# Designing a minibinder against a DUF721 protein

The target is a DUF721 domain-containing protein from Candidatus Uhrbacteria, and the sequence used here may be one domain of it. Its binding site runs along the helices near the N-terminus and extends to a short stretch of strand.

Target sequence: MALSSIKSLLTRALTQHGIAGGVEAAQAIAAMEEEIEKRWGEDGRRGITVKYFKNGAIAVSCTSSVWAQEIQLKGKEILEAVRENLGNKVEIERVRFVA

The starting design is an 84-residue minibinder that meets this site mainly with its strands.

Starting sequence: SDEPLAFLESASDDADQEVLSMRFISYEDGIPTFEFDVRIRNGDREMVLRFLVNVRIDENGRPVIKRLFLVLEDGGREELLNLN

Structure prediction before any mutation:
Amino acid sequence: MALSSIKSLLTRALTQHGIAGGVEAAQAIAAMEEEIEKRWGEDGRRGITVKYFKNGAIAVSCTSSVWAQEIQLKGKEILEAVRENLGNKVEIERVRFVA
Amino acid sequence: SDEPLAFLESASDDADQEVLSMRFISYEDGIPTFEFDVRIRNGDREMVLRFLVNVRIDENGRPVIKRLFLVLEDGGREELLNLN
């Protein structure tokens, strides 16, 4: 079976063609997590889980409607802070709430 | 019984292989997933196989494949590698 050569080929492709989408997603998620902690500390980190970044949307899951309301009220400010943290190099359009 | 899986299992390690496409699929729970279509030629036969990879990004920003799946004819997945 050609498993070893497939792994090598795909690793080379990831390296050569870039993993920019994955790196940007990891950076966006980390920056959002940092912003939550900055604003609300450990309580915010427990109440708001950053689930993924896809199609310009940071998806979050909240443990309560109180946390969801905080994100809705401050969403634009939070996203601007996240974008600035990343040097405005990552396209982030909105927050999405998920289960 | 799956033709893509049987083909891959019979292909030698030096079979001609070409990446036709690579797509970022998602980033969830710290794990980016990429999709690849790879042409593999084994003797007179060739097939395009679809793979999914879970990739860890190391401290230097370099990709390390942690899990590798073959997409089956029915849309399911066969796990070929797990380095977690």
């Amino acid at each position: 079976m050609a498993l070893s050569s497939i792994k090598s080929l795909l690793t080379r492709a990831l390296t050569q063609h870039g993993i920019a989408g994955g790196v940007e997603a990891a950076q966006a998620i980390a920056a959002m997590e940092e912003e939550i902690e900055k604003r609300w500390g450990e309580d915010g980190r427990r109440g708001i889980t950053v689930k993924y970044f896809k199609n310009g949307a940071i998806a979050v899951s909240c443990t309560s409607s109180v946390w969801a309301q905080e994100i809705q009220l401050k969403g634009k400010e939070i996203l601007e802070a996240v974008r600035e943290n990343l040097g405005n190099k990552v396209e982030i359009e909105r927050v999405r709430f998920v289960a | 019984s799956d033709e893509p899986l049987a083909f891959l299992e019979s292909a030698s390690d030096d079979a001609d292989q070409e990446v036709l496409s690579m797509r970022f699929i998602s980033y969830e729970d710290g794990i980016p997933t990429f999709e690849f279509d790879v042409r593999i030629r084994n003797g007179d036969r060739e097939m395009v196989l679809r793979f999914l990879v879970n990739v860890r990004i190391d401290e230097n920003g370099r990709p390390v494949i942690k899990r590798l799946f073959l997409v089956l004819e029915d849309g399911g997945r066969e796990e070929l590698l797990n380095l977690n």

All structures and binding outcomes here are computed predictions, with no affinity measurements behind them. Each mutant is made from the running best, initially the starting design, and compared with it.

## The first strand and the target's helices

Met22Trp with Phe24His makes computed binding go down. In the binder's first strand, Met22 rests against target Leu14 and His17, while Phe24 covers target Gly21, Gly22 and Ala25. Such small residues leave a flat helical surface that suits a phenyl ring. The mutant cannot be placed reliably, so its contacts are unknown. Extra bulk at 22, extra polarity at 24, or both may be responsible.

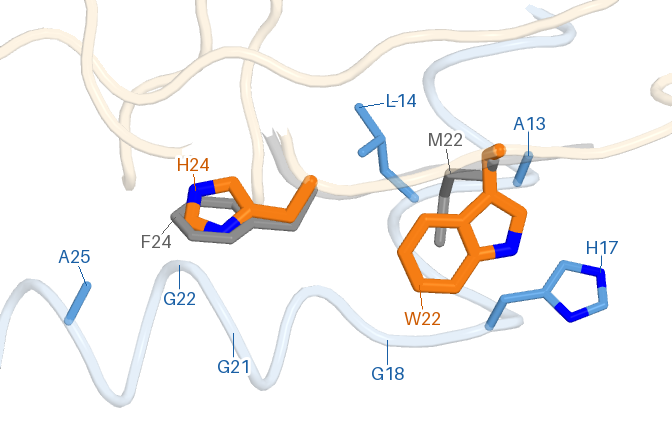
Met22Trp and Phe24His are laid onto the earlier pose near target Leu14, His17, Gly21, Gly22 and Ala25, with old side chains gray, new ones orange and target residues blue. Dashes in these pictures mark polar contacts in a single prediction; the description keeps to bonds found in a majority of the models.

Met22Ile with Glu28Lys leaves computed binding about the same. Binder Ile22 keeps target His17 and trades Leu14 for Ala13, while Lys28 gives up the glutamate's contact with target Tyr52. Elsewhere, contacts form at target Met1 and Ala2 and others lapse at Ser5, Gly21 and Ala25, so gains may offset losses. Neither change is kept.

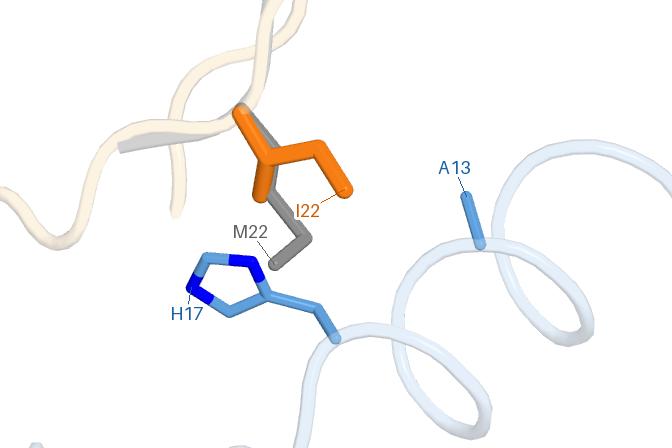
Met22Ile is shown beside target Ala13 and His17, with the old binder laid onto the new pose.

Met22Tyr with Tyr27Trp is disfavored by the calculation. Binder Tyr27 originally lies against target Ala25, Ala26 and Ile29, and the mutant has no dependable modelled position. Both mutants with a large aromatic at 22 fare poorly, which suggests limited room there, although each carries a second change that could be the cause.

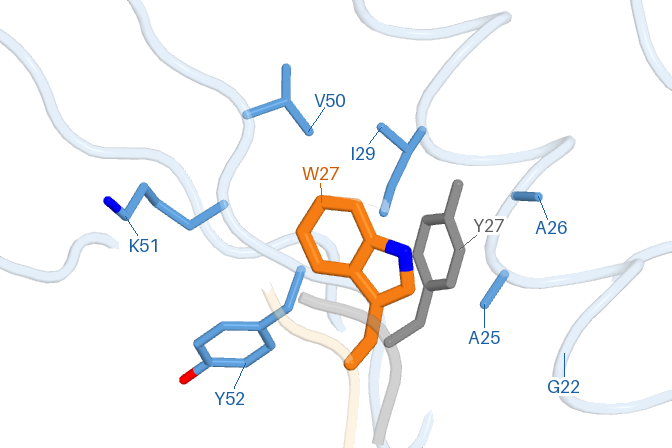
Tyr27Trp is laid onto the earlier pose near target Ala25, Ala26, Ile29 and Tyr52.

With Phe24Lys and Ile25Met, computed binding goes down. Binder Ile25 only grazes target Lys54 beforehand, and the new complex is too uncertain to read. Putting a charge where a ring covered the target's glycine and alanine patch is a plausible cost, but the two changes are not separated. The starting design remains the running best.

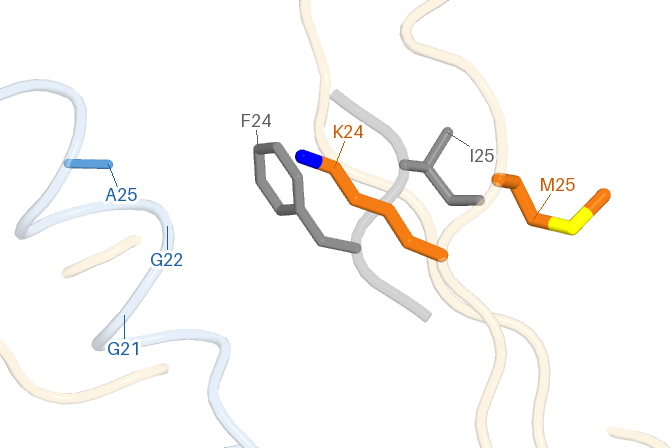
Phe24Lys and Ile25Met appear with target Gly21, Gly22 and Ala25.

## Around the target's N-terminal helix

Ile57Val with Leu81Phe makes little difference to computed binding. Shortening binder residue 57, in the third strand, removes its contact with target Ile19. In the fifth strand, Phe81 meets target Lys7 as leucine did, and binder Ile65 now reaches that lysine too. The lost contact seems dispensable or compensated, and the pair is set aside.

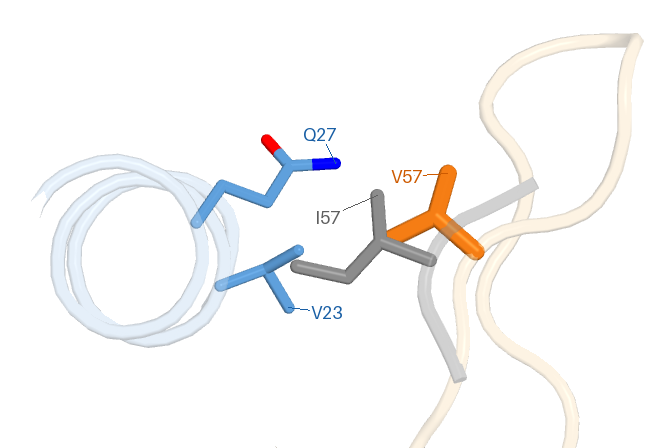
Ile57Val is shown near target Val23 and Gln27, with the old binder laid onto the new pose.

Gln17Lys is neither favored nor disfavored by the calculation. Like glutamine, lysine at this first-strand position hydrogen-bonds to target Ser5 and leans on Ile6. Both offer a long chain with a polar tip, which may explain the tie. Binder Leu8 loses touch with target Met1, and the change is not kept.

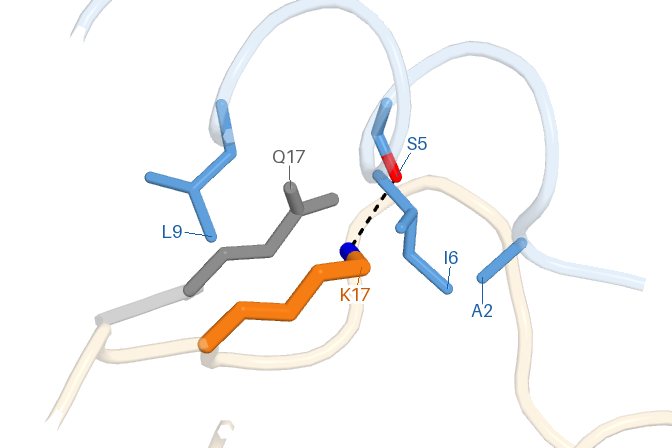
Gln17Lys is drawn with target Ala2, Ser5, Ile6 and Leu9.

After Ile40Val, computed binding holds steady. Isoleucine in the binder's second strand sits against target Ile6, which valine, one carbon smaller, hardly reaches. That contact apparently contributes little, and the running best keeps Ile40.

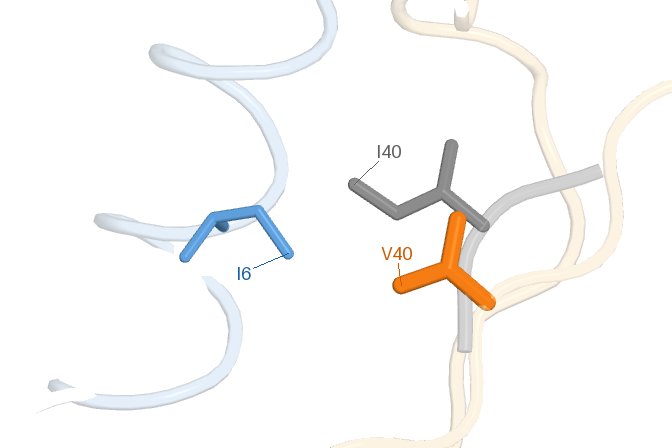
Ile40Val is shown next to target Ile6.

Glu9Trp also leaves computed binding level. The glutamate, in the binder's helix, only brushes target Met1, and tryptophan finds no lasting partner. Binder Leu8 again loses its Met1 contact. A large hydrophobic ring presumably offers little without a surface to bury against, and it is not carried forward.

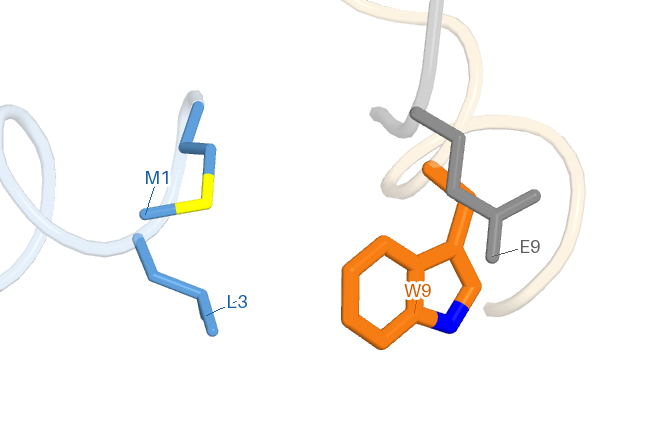
Glu9Trp appears near target Met1 and Leu3.

Ala11Met with Leu83Asp has no clear effect on computed binding. In a binder loop, Ala11 forms a main-chain hydrogen bond with target Ala2, which Met11 exchanges for packing against Ala2 and Ile6. Residue 83 stays at the fringe of target Lys7. Binder Ile65 gains contact with that lysine, while Leu8 loses target Met1 and Asp13 loses its backbone hydrogen bond to target Ser5. These exchanges may cancel, and neither change is kept.

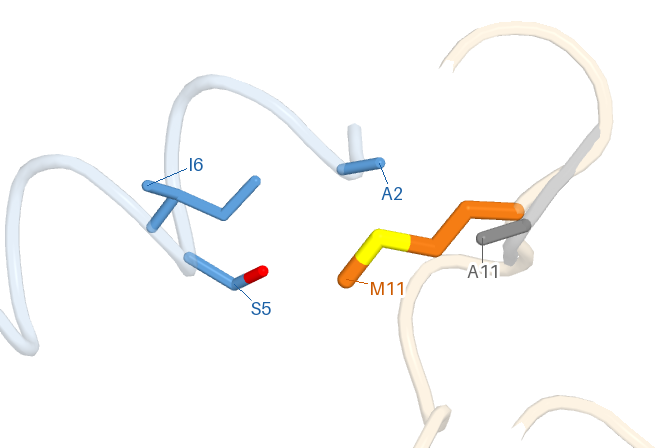
Ala11Met is shown with target Ala2, Ser5 and Ile6, with the old binder laid onto the new pose.

The calculation is indifferent to Leu81Ile with Leu83Phe. Binder Ile81 still touches target Lys7, Phe83 now joins it, and Glu9 settles against target Met1. Covering more of a flexible, probably exposed lysine may be worth little. The running best is unchanged.

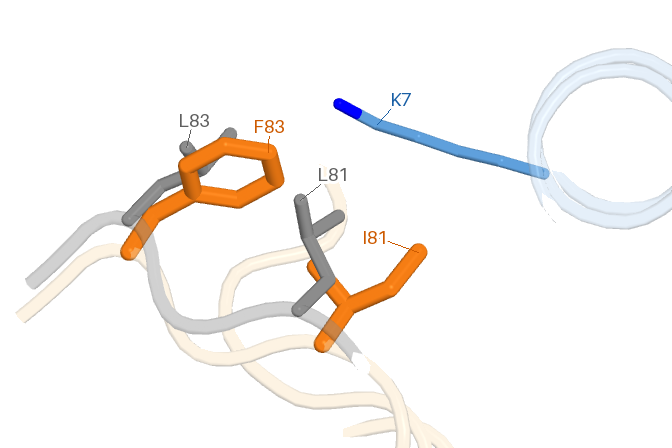
Leu81Ile and Leu83Phe are drawn beside target Lys7.

Computed binding goes down with Glu28Asn and Phe51Asn. Binder Glu28 originally touches target Tyr52, and Phe51, in the third strand, lies against target Ile6 and Leu10. No trustworthy pose emerges for the mutant. Since position 28 tolerated lysine earlier, the likelier cause is a small polar amide at 51 facing hydrophobic residues, though this is an inference.

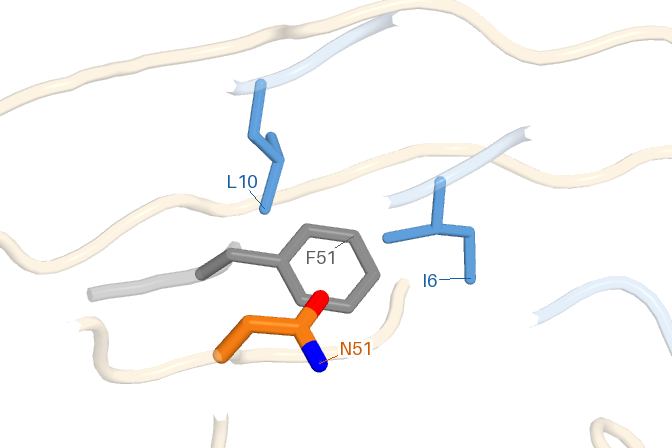
Phe51Asn is shown with target Ile6 and Leu10.

## The sheet, from the target's helices to its strand

Ser12Pro with Pro32Met makes computed binding go up by a large margin, and this mutant becomes the running best. Binder loop residue 12 only skims target Ala2, before and after. In the second strand, Pro32 scarcely reaches target Gly22, whereas Met32 nestles against Ile19, Gly22 and Val23.

A flexible, nonpolar methionine suits this hydrophobic patch, and replacing proline also restores a backbone NH that may steady the strand. The contacts therefore point to position 32. The changes arrive together, however, and a loop stiffened by Pro12 could contribute.

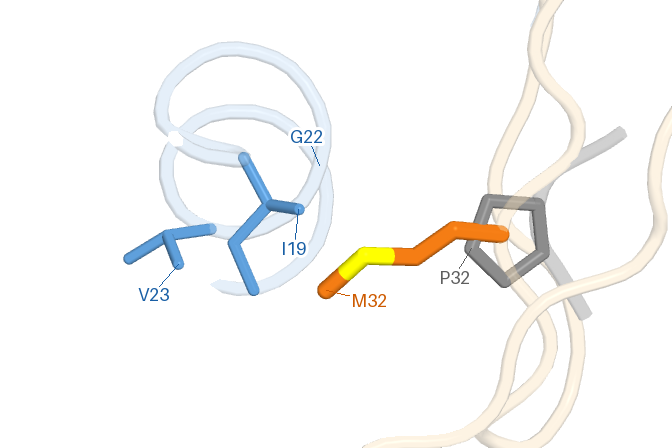
Pro32Met is drawn with target Ile19, Gly22 and Val23.

Against this new running best, Glu18Asp with Leu80Val leaves computed binding about the same. Either acid at binder position 18 is marginal to target Leu9. Val80 preserves the fifth strand's contact with target Leu3, and binder Leu83 picks up target Lys7. Both changes shorten a side chain while conserving its chemistry, which may explain the tolerance. Neither is kept.

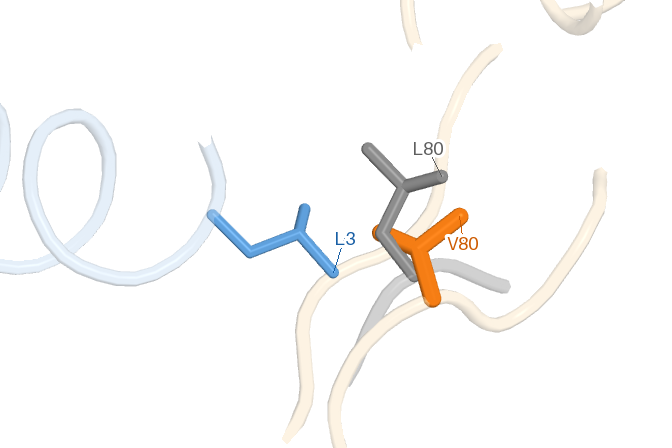
Leu80Val appears beside target Leu3.

Ser26Met is favored by the calculation and joins the running best. Serine at this first-strand position touches target Lys54, and methionine keeps that contact while extending to Tyr52. Side chains two apart on a strand point the same way, so a long nonpolar residue can plausibly lie against both the tyrosine ring and the lysine's carbon chain. Because the change is made alone, the predicted gain belongs to it.

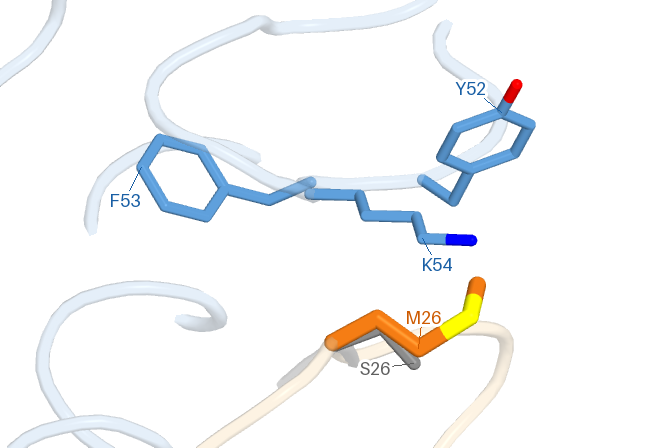
Ser26Met is shown with target Tyr52, Phe53 and Lys54.

Glu28Arg produces no appreciable shift in computed binding. The binder's arginine retains the contact with target Tyr52 but brings a positive charge close to target Lys51. Any repulsion seems small or offset, perhaps because water screens the charges. Glu28 stays.

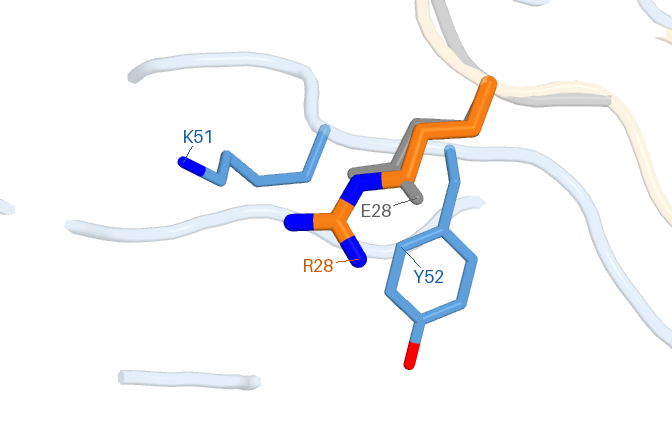
Glu28Arg is drawn near target Lys51 and Tyr52.

## Along the face of the N-terminal helix

With Pro12Val and Gln17Ile, computed binding stays level. Binder residue 12 remains peripheral to target Ala2, and Ile17 replaces the hydrogen bond to target Ser5 with packing against Ser5 and Leu9. Neither that bond nor proline itself appears essential, which fits the idea that Met32 drives the earlier large gain. The pair is not adopted.

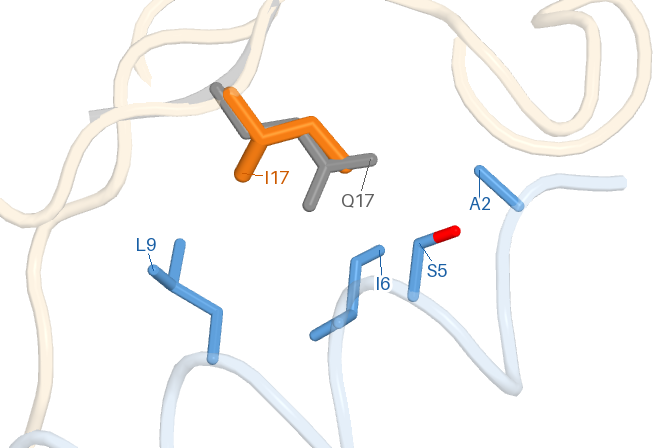
Gln17Ile appears with target Ala2, Ser5, Ile6 and Leu9.

Pro63Ile comes out even in the calculation. Proline in the binder's fourth strand contacts target Leu14, and isoleucine reaches Ile19 as well. Binder Val55 meanwhile loses Leu14, so packing seems to be redistributed more than increased. Pro63 is retained.

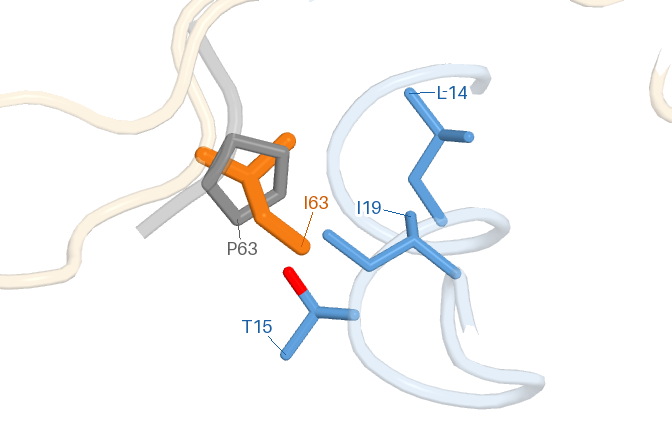
Pro63Ile is shown with target Leu14, Thr15 and Ile19.

Phe51Leu leaves computed binding essentially unchanged. In the running best, binder Phe51 rests on target Ile6, while leucine makes only glancing contact with Ile6 and Leu10. Set beside the asparagine mutant, this suggests that nonpolar character matters more here than the ring, possibly for the binder's own fold. Leucine is not carried forward.

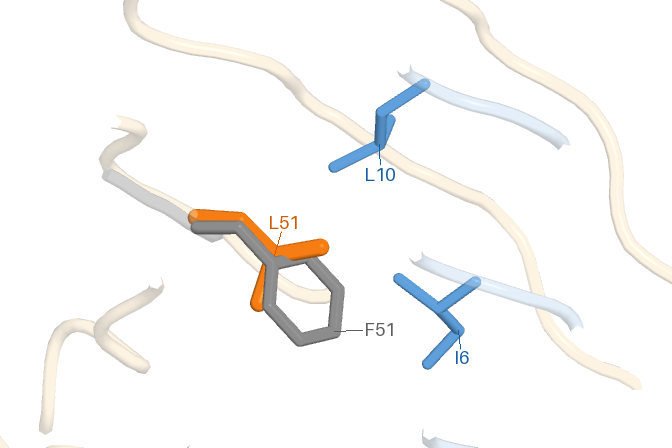
Phe51Leu is drawn beside target Ile6 and Leu10.

The calculation shows no real preference for or against Val19Met. Valine in the binder's first strand touches target Leu9, whereas methionine reaches along the helix to Ala13 and His17 instead. Binder Asp13 gains contact with target Ala2 and hydrogen bonds to the backbone of Ser4 and Ser5. The contacts do not explain why these additions bring no predicted benefit, and Val19 stays.

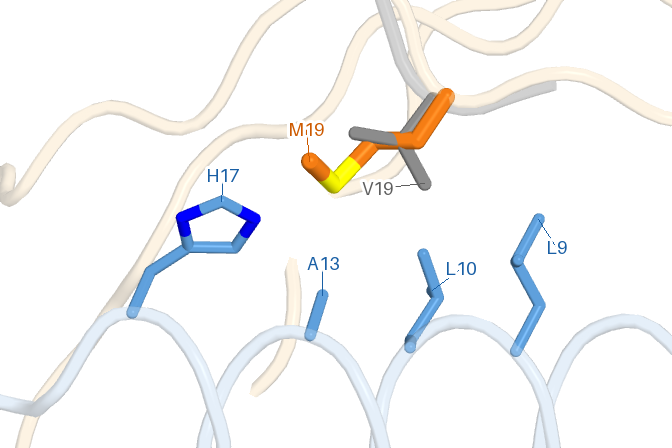
Val19Met appears with target Leu9, Leu10, Ala13 and His17.

## The whole interface

The best design overall carries Ser12Pro, Ser26Met and Pro32Met. Its computed binding is far above that of the start, and its interface is predicted with confidence.

Final sequence: SDEPLAFLESAPDDADQEVLSMRFIMYEDGIMTFEFDVRIRNGDREMVLRFLVNVRIDENGRPVIKRLFLVLEDGGREELLNLN

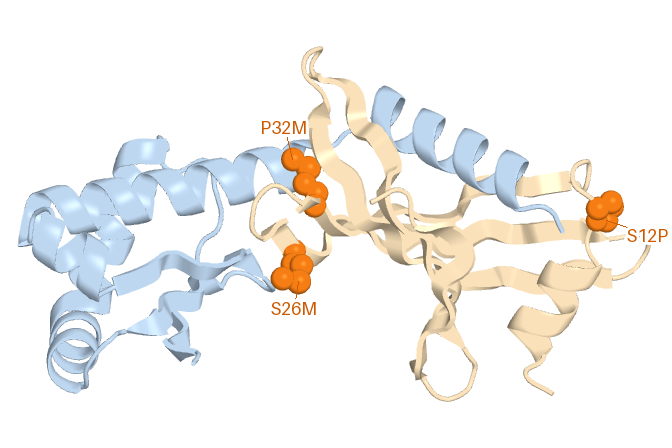
The final complex is shown with the target pale blue, the binder pale orange and the side chains changed by Ser12Pro, Ser26Met and Pro32Met as orange spheres.

The predictions favor a hydrophobic sheet laid across the target's helices. Binder Met22, Phe34, Phe36, Val55, Pro63 and Ile65 surround target Leu14, while Phe24 covers target Gly21, Gly22, Ala25 and Phe53. Binder Tyr27 lies against target Ala25, Ala26 and Ile29 and forms a main-chain hydrogen bond with Phe53. Long, flexible nonpolar side chains are favored at binder position 26, against target Tyr52 and Lys54, and probably at 32, against target Ile19, Gly22 and Val23.

Binder positions 9, 11, 17, 80, 81 and 83, near the target's N-terminal end, accept the substitutions tried without predicted gain. The disfavored changes all come in pairs, so the cautions are tentative: the predictions favor keeping a medium-sized nonpolar residue at 22, phenylalanine at 24, tyrosine at 27 and a hydrophobic residue at 51, and avoiding large aromatics at 22 and polar or charged side chains at 24 and 51.